# Minibinder variants against a bacterial DUF302 domain-containing protein

Target sequence: MDLQTPYAFGKTVQSSFEETETKVRKELLQEGFGILTEIDVSRKFKEKLDRNFRKYVILGACNPAMAWEAFARELNIGTLLPCNVVVYETDDGSTAVMIMDPVAALALIGNPEISQLAGKVREKMERVLSVL

Starting binder: GPTVVDLLDLLVEILDILKDEDFDNDEVFEKLQKIKDILQDEDFDHEGQEQNLEFMKNKIEKIIEEHDNLSEEVKEIMEEIIEKLKELI

Here is the predicted structure of the unmutated complex.
């Protein structure tokens, strides 16, 4: 099932959280996106607040060549990067994958070269989702 | 040469096999042997992939912890893979 917000897009899949996260990492890497940062949100809430939260991970995905181009054009773009991909378990036991929409988010910069780059990133992310 | 994409693909296959309570230990072992072969390949390209290698190590550790029906042969190769991953991280 395809999901969309003004700032993100993705889908749900029937695979487990663990299988889905592994496949997401594989497919991101296939498109040139390594993982620079990761936040295990469920673990953090348990550690900081002693509260149970659904399985939820935030992955900071980065394609180094595209990031280099972005920083060359807008040094402050680091406040909006890396491109976050989230994976979380839904209430019915399926798994959601949601990706920050770089076209929507980076449009605020007002730079056509950044907007063009954002379009290329979005195309890669759409391919990632298509094979999940 | 082989890459971390190949390793992650094999891990997806292993996780899929492990969904069945009656999974075939020989099938899991076969996939693990392929992982081990990649990790020992001198052409293995893992530059910049420390986060994904760490993820793989942690996932394999969790599999050992959560499955009490792994054969001794499967557990042994999983431990070897864990040690090799530690060296690369």
């Amino acid at each position: 099932m395809d999901l969309q917000t003004p700032y993100a897009f993705g889908k749900t899949v029937q695979s487990s959280f663990e299988e889905t996260e592994t496949k997401v990492r594989k497919e991101l890497l296939q498109e040139g996106f390594g993982i620079l940062t990761e936040i295990d949100v469920s673990r953090k809430f348990k550690e900081k607040l002693d509260r149970n939260f659904r399985k939820y991970v935030i992955l900071g995905a980065c394609n180094p060549a595209m990031a280099w181009e972005a920083f060359a054009r807008e040094l402050n773009i680091g406040t909006l990067l890396p491109c976050n991909v989230v994976v979380y378990e839904t209430d019915d036991g399926s798994t959601a994958v949601m990706i920050m929409d770089p076209v929507a988010a980076l449009a605020l910069i007002g730079n056509p070269e950044i907007s063009q780059l954002a379009g290329k990133v979005r195309e890669k992310m759409e391919r990632v989702l298509s094979v999940l | 040469g082989p890459t971390v994409v190949d390793l992650l693909d094999l891990l997806v296959e292993i996780l899929d096999i492990l969904k069945d309570e009656d999974f075939d230990n020989d099938e899991v072992f076969e996939k693990l042997q392929k992982i081990k072969d990649i990790l020992q390949d001198e052409d293995f390209d893992h530059e910049g992939q420390e986060q994904n290698l760490e993820f793989m190590k942690n996932k394999i550790e969790k599999i050992i912890e959560e499955h009490d029906n792994l054969s001794e042969e499967v557990k042994e190769i999983m431990e070897e893979i864990i040690e090799k991953l530690k060296e690369l991280i």

All structures and binding outcomes here are in silico predictions from a model, not measurements.

## 1. L11K

L11K caused a large predicted loss against the starting design, which remained the baseline. The binder's Leu11, on helix 1, had packed against target Thr22, and with lysine the model could not place the binder reliably. A charge was probably hard to accommodate where a nonpolar side chain had covered the threonine.

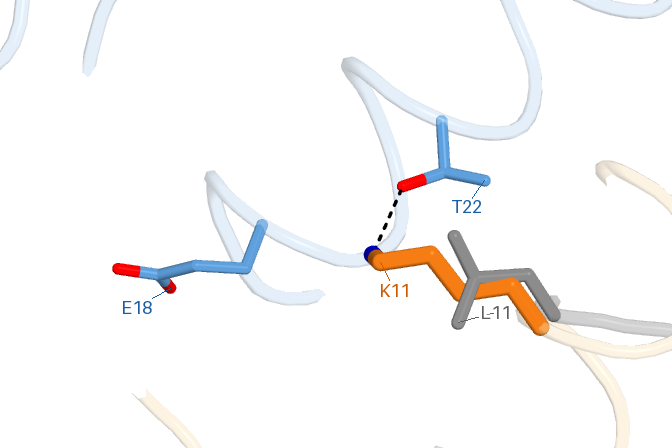
L11K near target Glu18 and Thr22, with the old side chain gray, the new one orange and target residues blue. The close-ups each come from a single predicted structure, whose polar contacts are dashed; the discussion ignores those that don't recur across predictions.

## 2. D9F/L15Y

D9F/L15Y was far less likely to bind, by the model, and was dropped. In the baseline, binder Asp9 formed a salt bridge with target Lys26, and binder Leu15 lay against target Glu18 and Glu19. Phenylalanine cannot keep that charge pair, but the variant had no dependable binding arrangement, and either change could have been responsible.

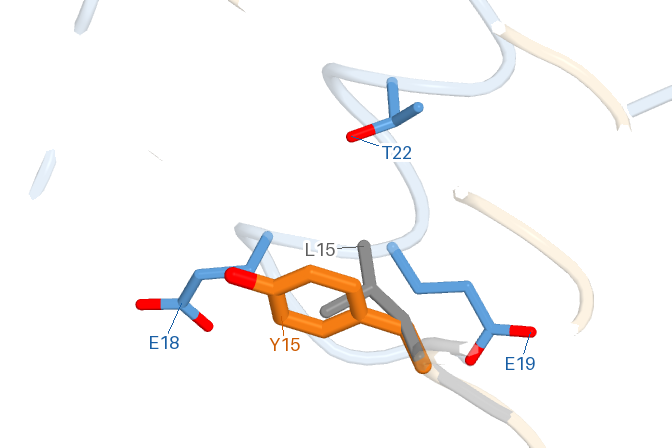
L15Y near target Glu18, Glu19 and Thr22, with the variant laid onto the earlier design's pose.

## 3. V4Y/F55Y

V4Y/F55Y was a much poorer predicted binder and was discarded. Binder Val4 had touched target Leu29, while Phe55, on binder helix 3, had rested on target Glu21, Thr22 and Arg25. One change added considerable bulk and the other only a hydroxyl. The resulting complex was too uncertain to show which mattered.

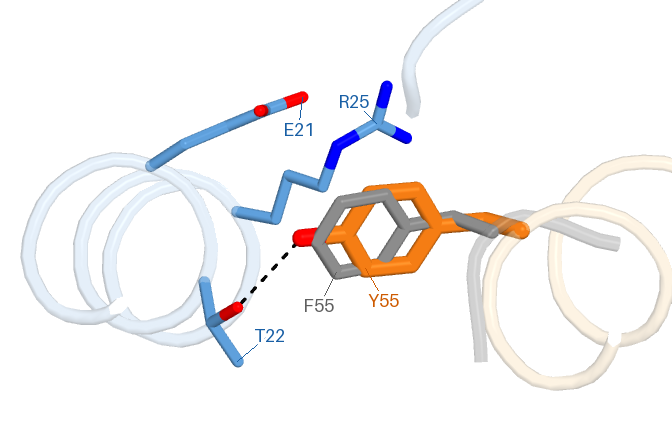
F55Y beside target Glu21, Thr22 and Arg25.

## 4. V4I/N52Q

Predicted affinity was lower with V4I/N52Q, so the baseline stood. Binder Ile4 still met target Leu29, and binder Gln52 kept the hydrogen bond that Asn52 had made to target Arg25. Each side chain grew by one carbon, but the contacts did not explain the loss.

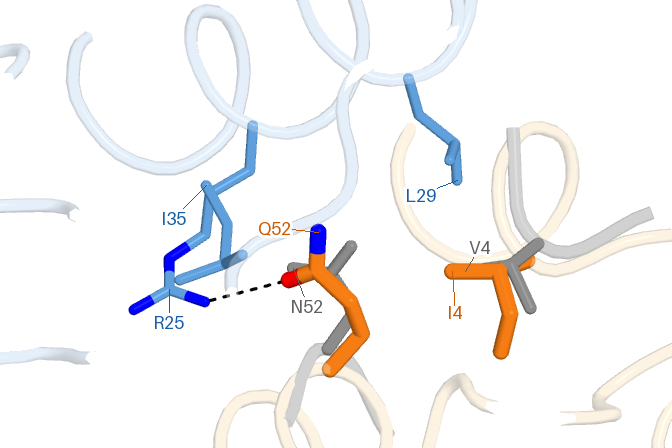
V4I and N52Q with target Arg25, Leu29 and Ile35.

## 5. Q49V/F55E

Q49V/F55E was far inferior by the score and was not kept. Gln49, in a binder loop, had leaned on target Leu29, and the variant yielded no trustworthy complex. Replacing binder Phe55 with glutamate removed a broad packing surface and risked repelling target Glu21, although the loop change may also have contributed.

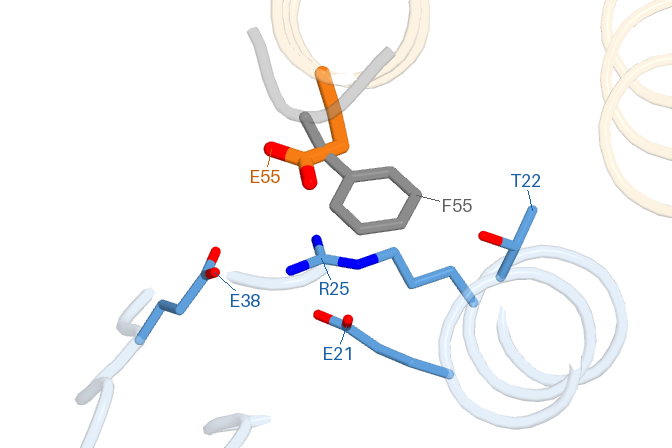
F55E with target Glu21, Thr22, Arg25 and Glu38.

## 6. D9E/D16K

D9E/D16K gave a predicted gain and became the baseline. Binder Glu9 preserved the packing and salt bridge with target Lys26. Binder Asp16 had sat close to the similarly charged target Glu19, whereas Lys16 packed against it. Relief of that repulsion was a plausible cause, though neither change was tested alone.

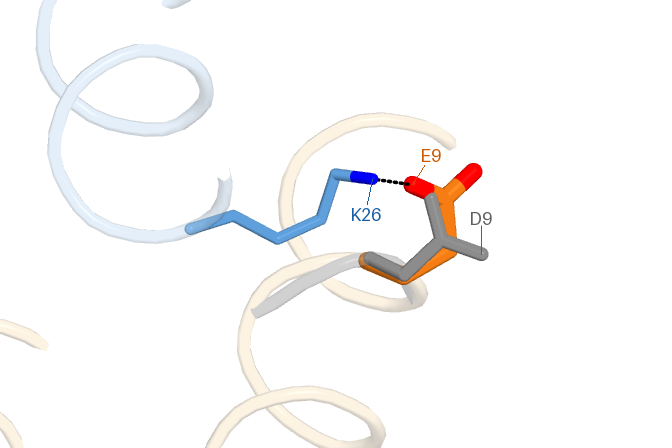
D9E next to target Lys26.

## 7. V5A/F55Y

V5A/F55Y was more likely to bind, by the model, and both changes were carried forward. Binder Tyr55 retained the ring's contacts with target Glu21, Thr22 and Arg25 and added a hydrogen bond to Thr22. Shortening binder Val5 to alanine gave up target Lys26 but kept Leu29 and Gln30, and binder Leu8 now reached Thr22 as well.

The credit could not be divided. Tyrosine's acceptance at position 55 did, however, point to V4Y as the likelier problem in variant 3, allowing for the different background.

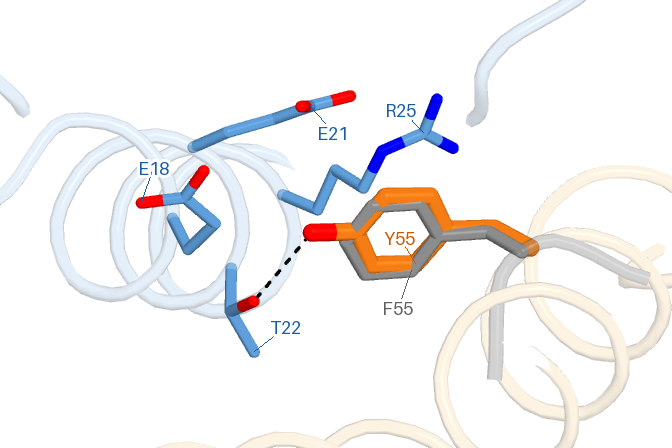
F55Y among target Glu18, Glu21, Thr22 and Arg25.

## 8. L15F

L15F alone raised predicted affinity and set a new baseline. Like leucine, binder Phe15 packed against target Glu18 and Glu19, and its broad ring may have covered their aliphatic stems better. The salt bridge to target Glu19 passed from binder Lys19 to Lys16. The gain came despite binder Ala5 losing its packing with target Leu29, and binder Gln51 with target Ile35.

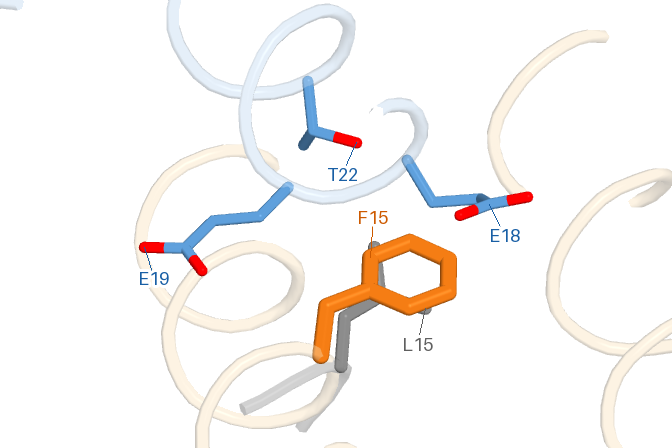
L15F beside target Glu18, Glu19 and Thr22.

## 9. F15H/E79K

F15H/E79K was a poorer predicted binder and was set aside. Binder His15 stayed against target Glu18 and Glu19 and hydrogen-bonded to Thr22, while binder Gln51 regained target Ile35. Position 79, on binder helix 4, had no consistent contact with the target in either form. The smaller, more polar ring at 15 was therefore the likelier cause, despite its extra bond.

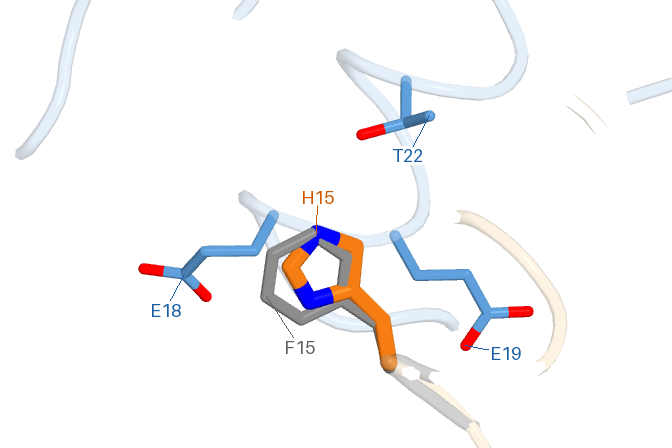
F15H with target Glu18, Glu19 and Thr22.

## 10. A5G/Q51W

A large predicted loss followed A5G/Q51W, leaving the baseline unchanged. Trp51, on binder helix 3, kept glutamine's hydrogen bond to the backbone of target Leu36 and spread across target Ile35, Leu36, Thr37 and Glu38. Binder position 5 only grazed the target before and after. The added packing did not explain the result; glycine may have destabilized helix 1, or tryptophan may have fitted awkwardly.

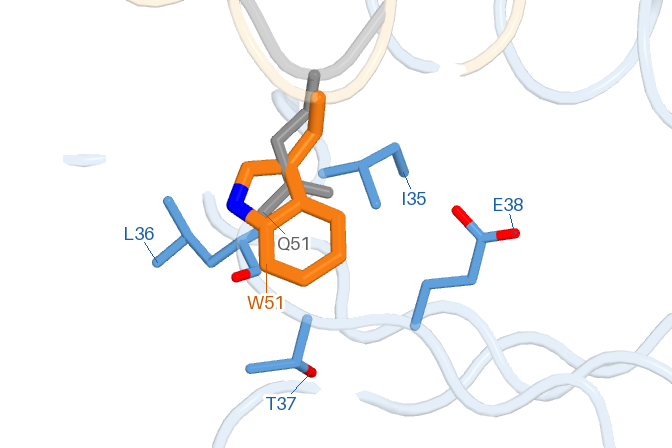
Q51W along target Ile35, Leu36, Thr37 and Glu38.

## 11. V12A/K19S

V12A/K19S was superior by the score and took over as the baseline. Binder Ala12 kept valine's contact with target Thr22 but not with Lys23. Binder Lys19 had only brushed target Gln14 and Ser15, and its serine replacement made no lasting contact. Binder Lys16 also lost its salt bridge to target Glu19.

These losses did not account for the gain. Alanine might have stabilized the helix or let it sit closer, but its effect was not isolated.

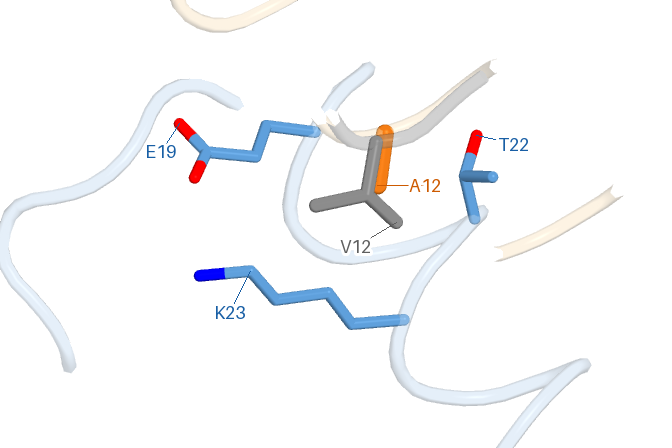
V12A facing target Glu19, Thr22 and Lys23.

## 12. F15Q/K16P

With F15Q/K16P, predicted affinity fell, and neither change was retained. Binder Gln15 packed on target Glu18 and Glu19 and hydrogen-bonded to Thr22, much as histidine had. Binder Pro16 still touched target Glu19, and binder Ala5 and Glu9 picked up packing with target Leu29 and Lys26, respectively. Losing the ring and putting proline into a helix were both plausible costs.

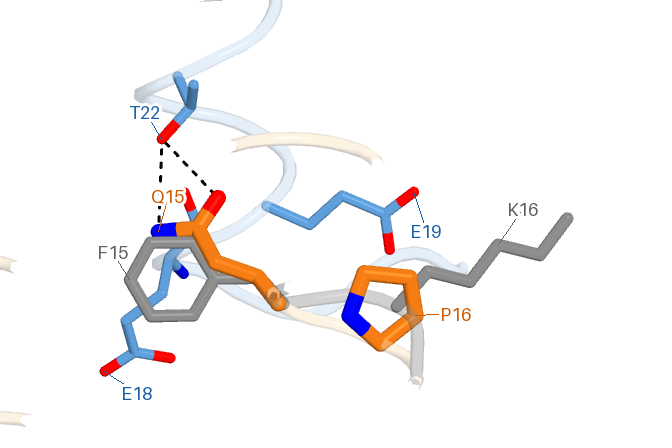
F15Q and K16P near target Glu18, Glu19 and Thr22.

## 13. F15L

The reversion F15L was inferior by the score, so phenylalanine stayed. Binder Leu15 contacted the same target residues, Glu18 and Glu19, and binder Glu9 added packing with target Lys26. Together with variant 8, this showed a predicted preference for phenylalanine over leucine in two backgrounds, perhaps owing to its larger nonpolar face.

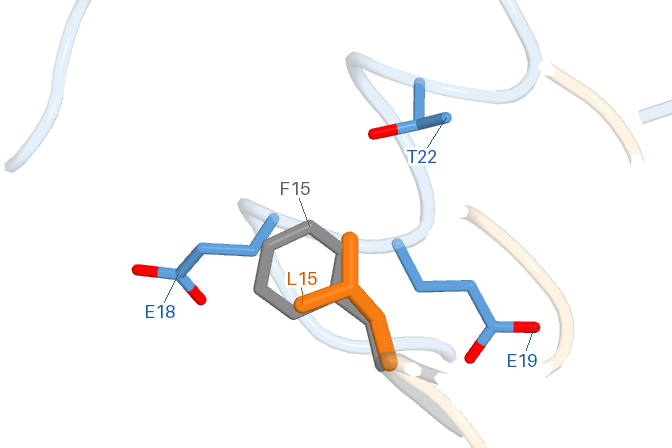
F15L beside target Glu18, Glu19 and Thr22.

## 14. L8H/A12S

L8H/A12S was much less likely to bind, by the model, and was rejected. Binder Leu8 had spanned target Thr22, Arg25 and Lys26, but histidine reached only the last two. Binder Ser12 stayed on Thr22 and hydrogen-bonded to the backbone of target Glu19.

Elsewhere, binder Tyr55 lost its packing with target Thr22, and binder Gln49 with target Leu29, while binder Ala5 and Gln51 gained target Leu29 and Leu36, respectively. The two polar changes probably disrupted the nonpolar cover around Thr22.

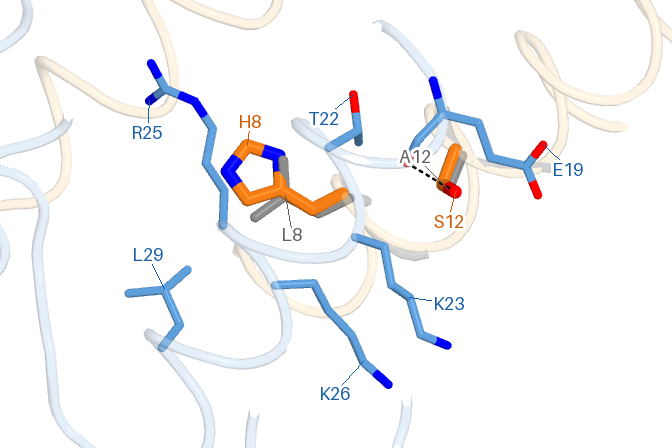
L8H and A12S with target Glu19, Thr22, Lys23, Arg25, Lys26 and Leu29.

## 15. E9Q/Q49I

E9Q/Q49I produced a predicted loss and was not adopted. Binder Gln9 packed against target Lys26 and hydrogen-bonded to it, but the salt bridge was gone. In the binder loop, Ile49 scarcely reached target Leu29, on which glutamine had packed. Either weakened interaction could have mattered.

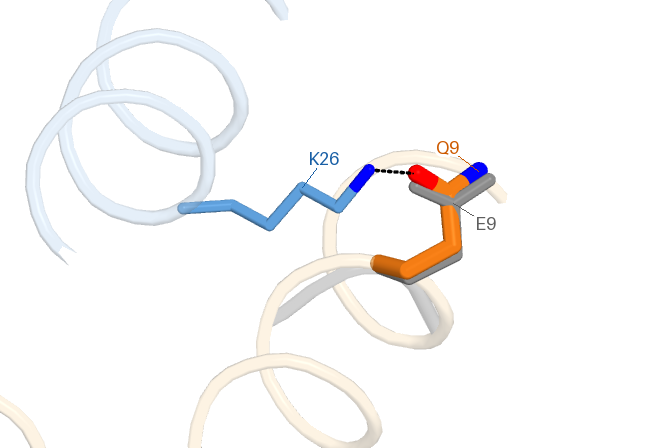
E9Q next to target Lys26.

## 16. A12G/F15M

Predicted affinity was far lower for A12G/F15M, and the baseline held. Without alanine's methyl group, binder Gly12 made only marginal contact with target Thr22. Binder Met15 still lay on target Glu18 and Glu19, but binder Lys16 lost Glu19. Binder Ala5 and Glu9 gained packing with target Leu29 and Lys26, respectively. A more flexible helix and the missing ring may both have contributed.

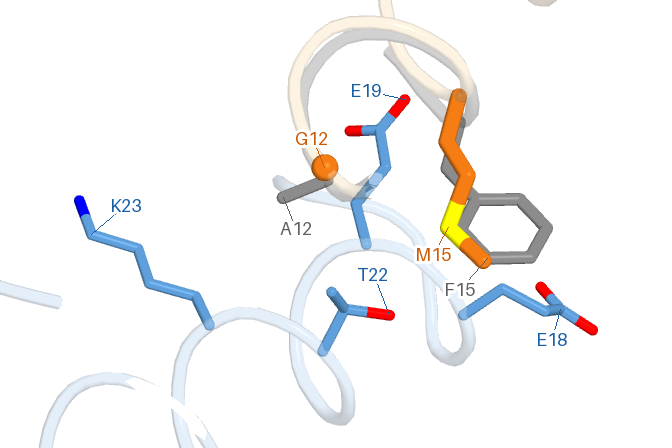
A12G and F15M near target Glu18, Glu19, Thr22 and Lys23.

## Final design and target preferences

Variant 11 was the best overall. It carried V5A/D9E/V12A/L15F/D16K/K19S/F55Y, had a confidently modelled interface and was a far better predicted binder than the starting design.

Final binder: GPTVADLLELLAEIFKILSDEDFDNDEVFEKLQKIKDILQDEDFDHEGQEQNLEYMKNKIEKIIEEHDNLSEEVKEIMEEIIEKLKELI

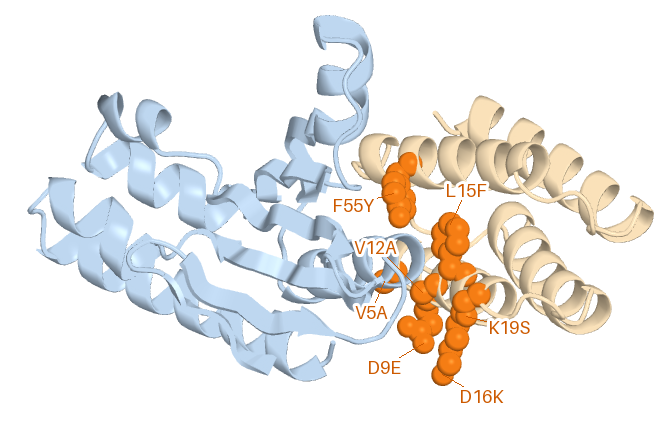
The whole final complex, with the target pale blue, the binder pale orange and side chains that differ from the start as orange spheres.

The predictions favored nonpolar packing along the target helix from Glu18 to Leu29, centered on Thr22. Binder Leu8, Leu11 and the small Ala12 surrounded that threonine, and Tyr55 added both an aromatic face and hydrogen bonds. Over target Glu18 and Glu19, phenylalanine was the preferred residue at binder position 15, the clearest individually tested gain.

Around this core, the model favored an acid at binder position 9 for target Lys26, and lysine at 16 beside target Glu19. Binder Val4 and Gln49 on target Leu29, and Asn52 at target Arg25, were not improved upon. Most of this evidence came from paired changes.

The predictions argued against charged or polar replacements at binder positions 8, 11, 12 and 15, an acid at 55, extra bulk at 4, and glycine or proline in helix 1. Added hydrogen bonds or wider contact did not by themselves ensure a predicted gain.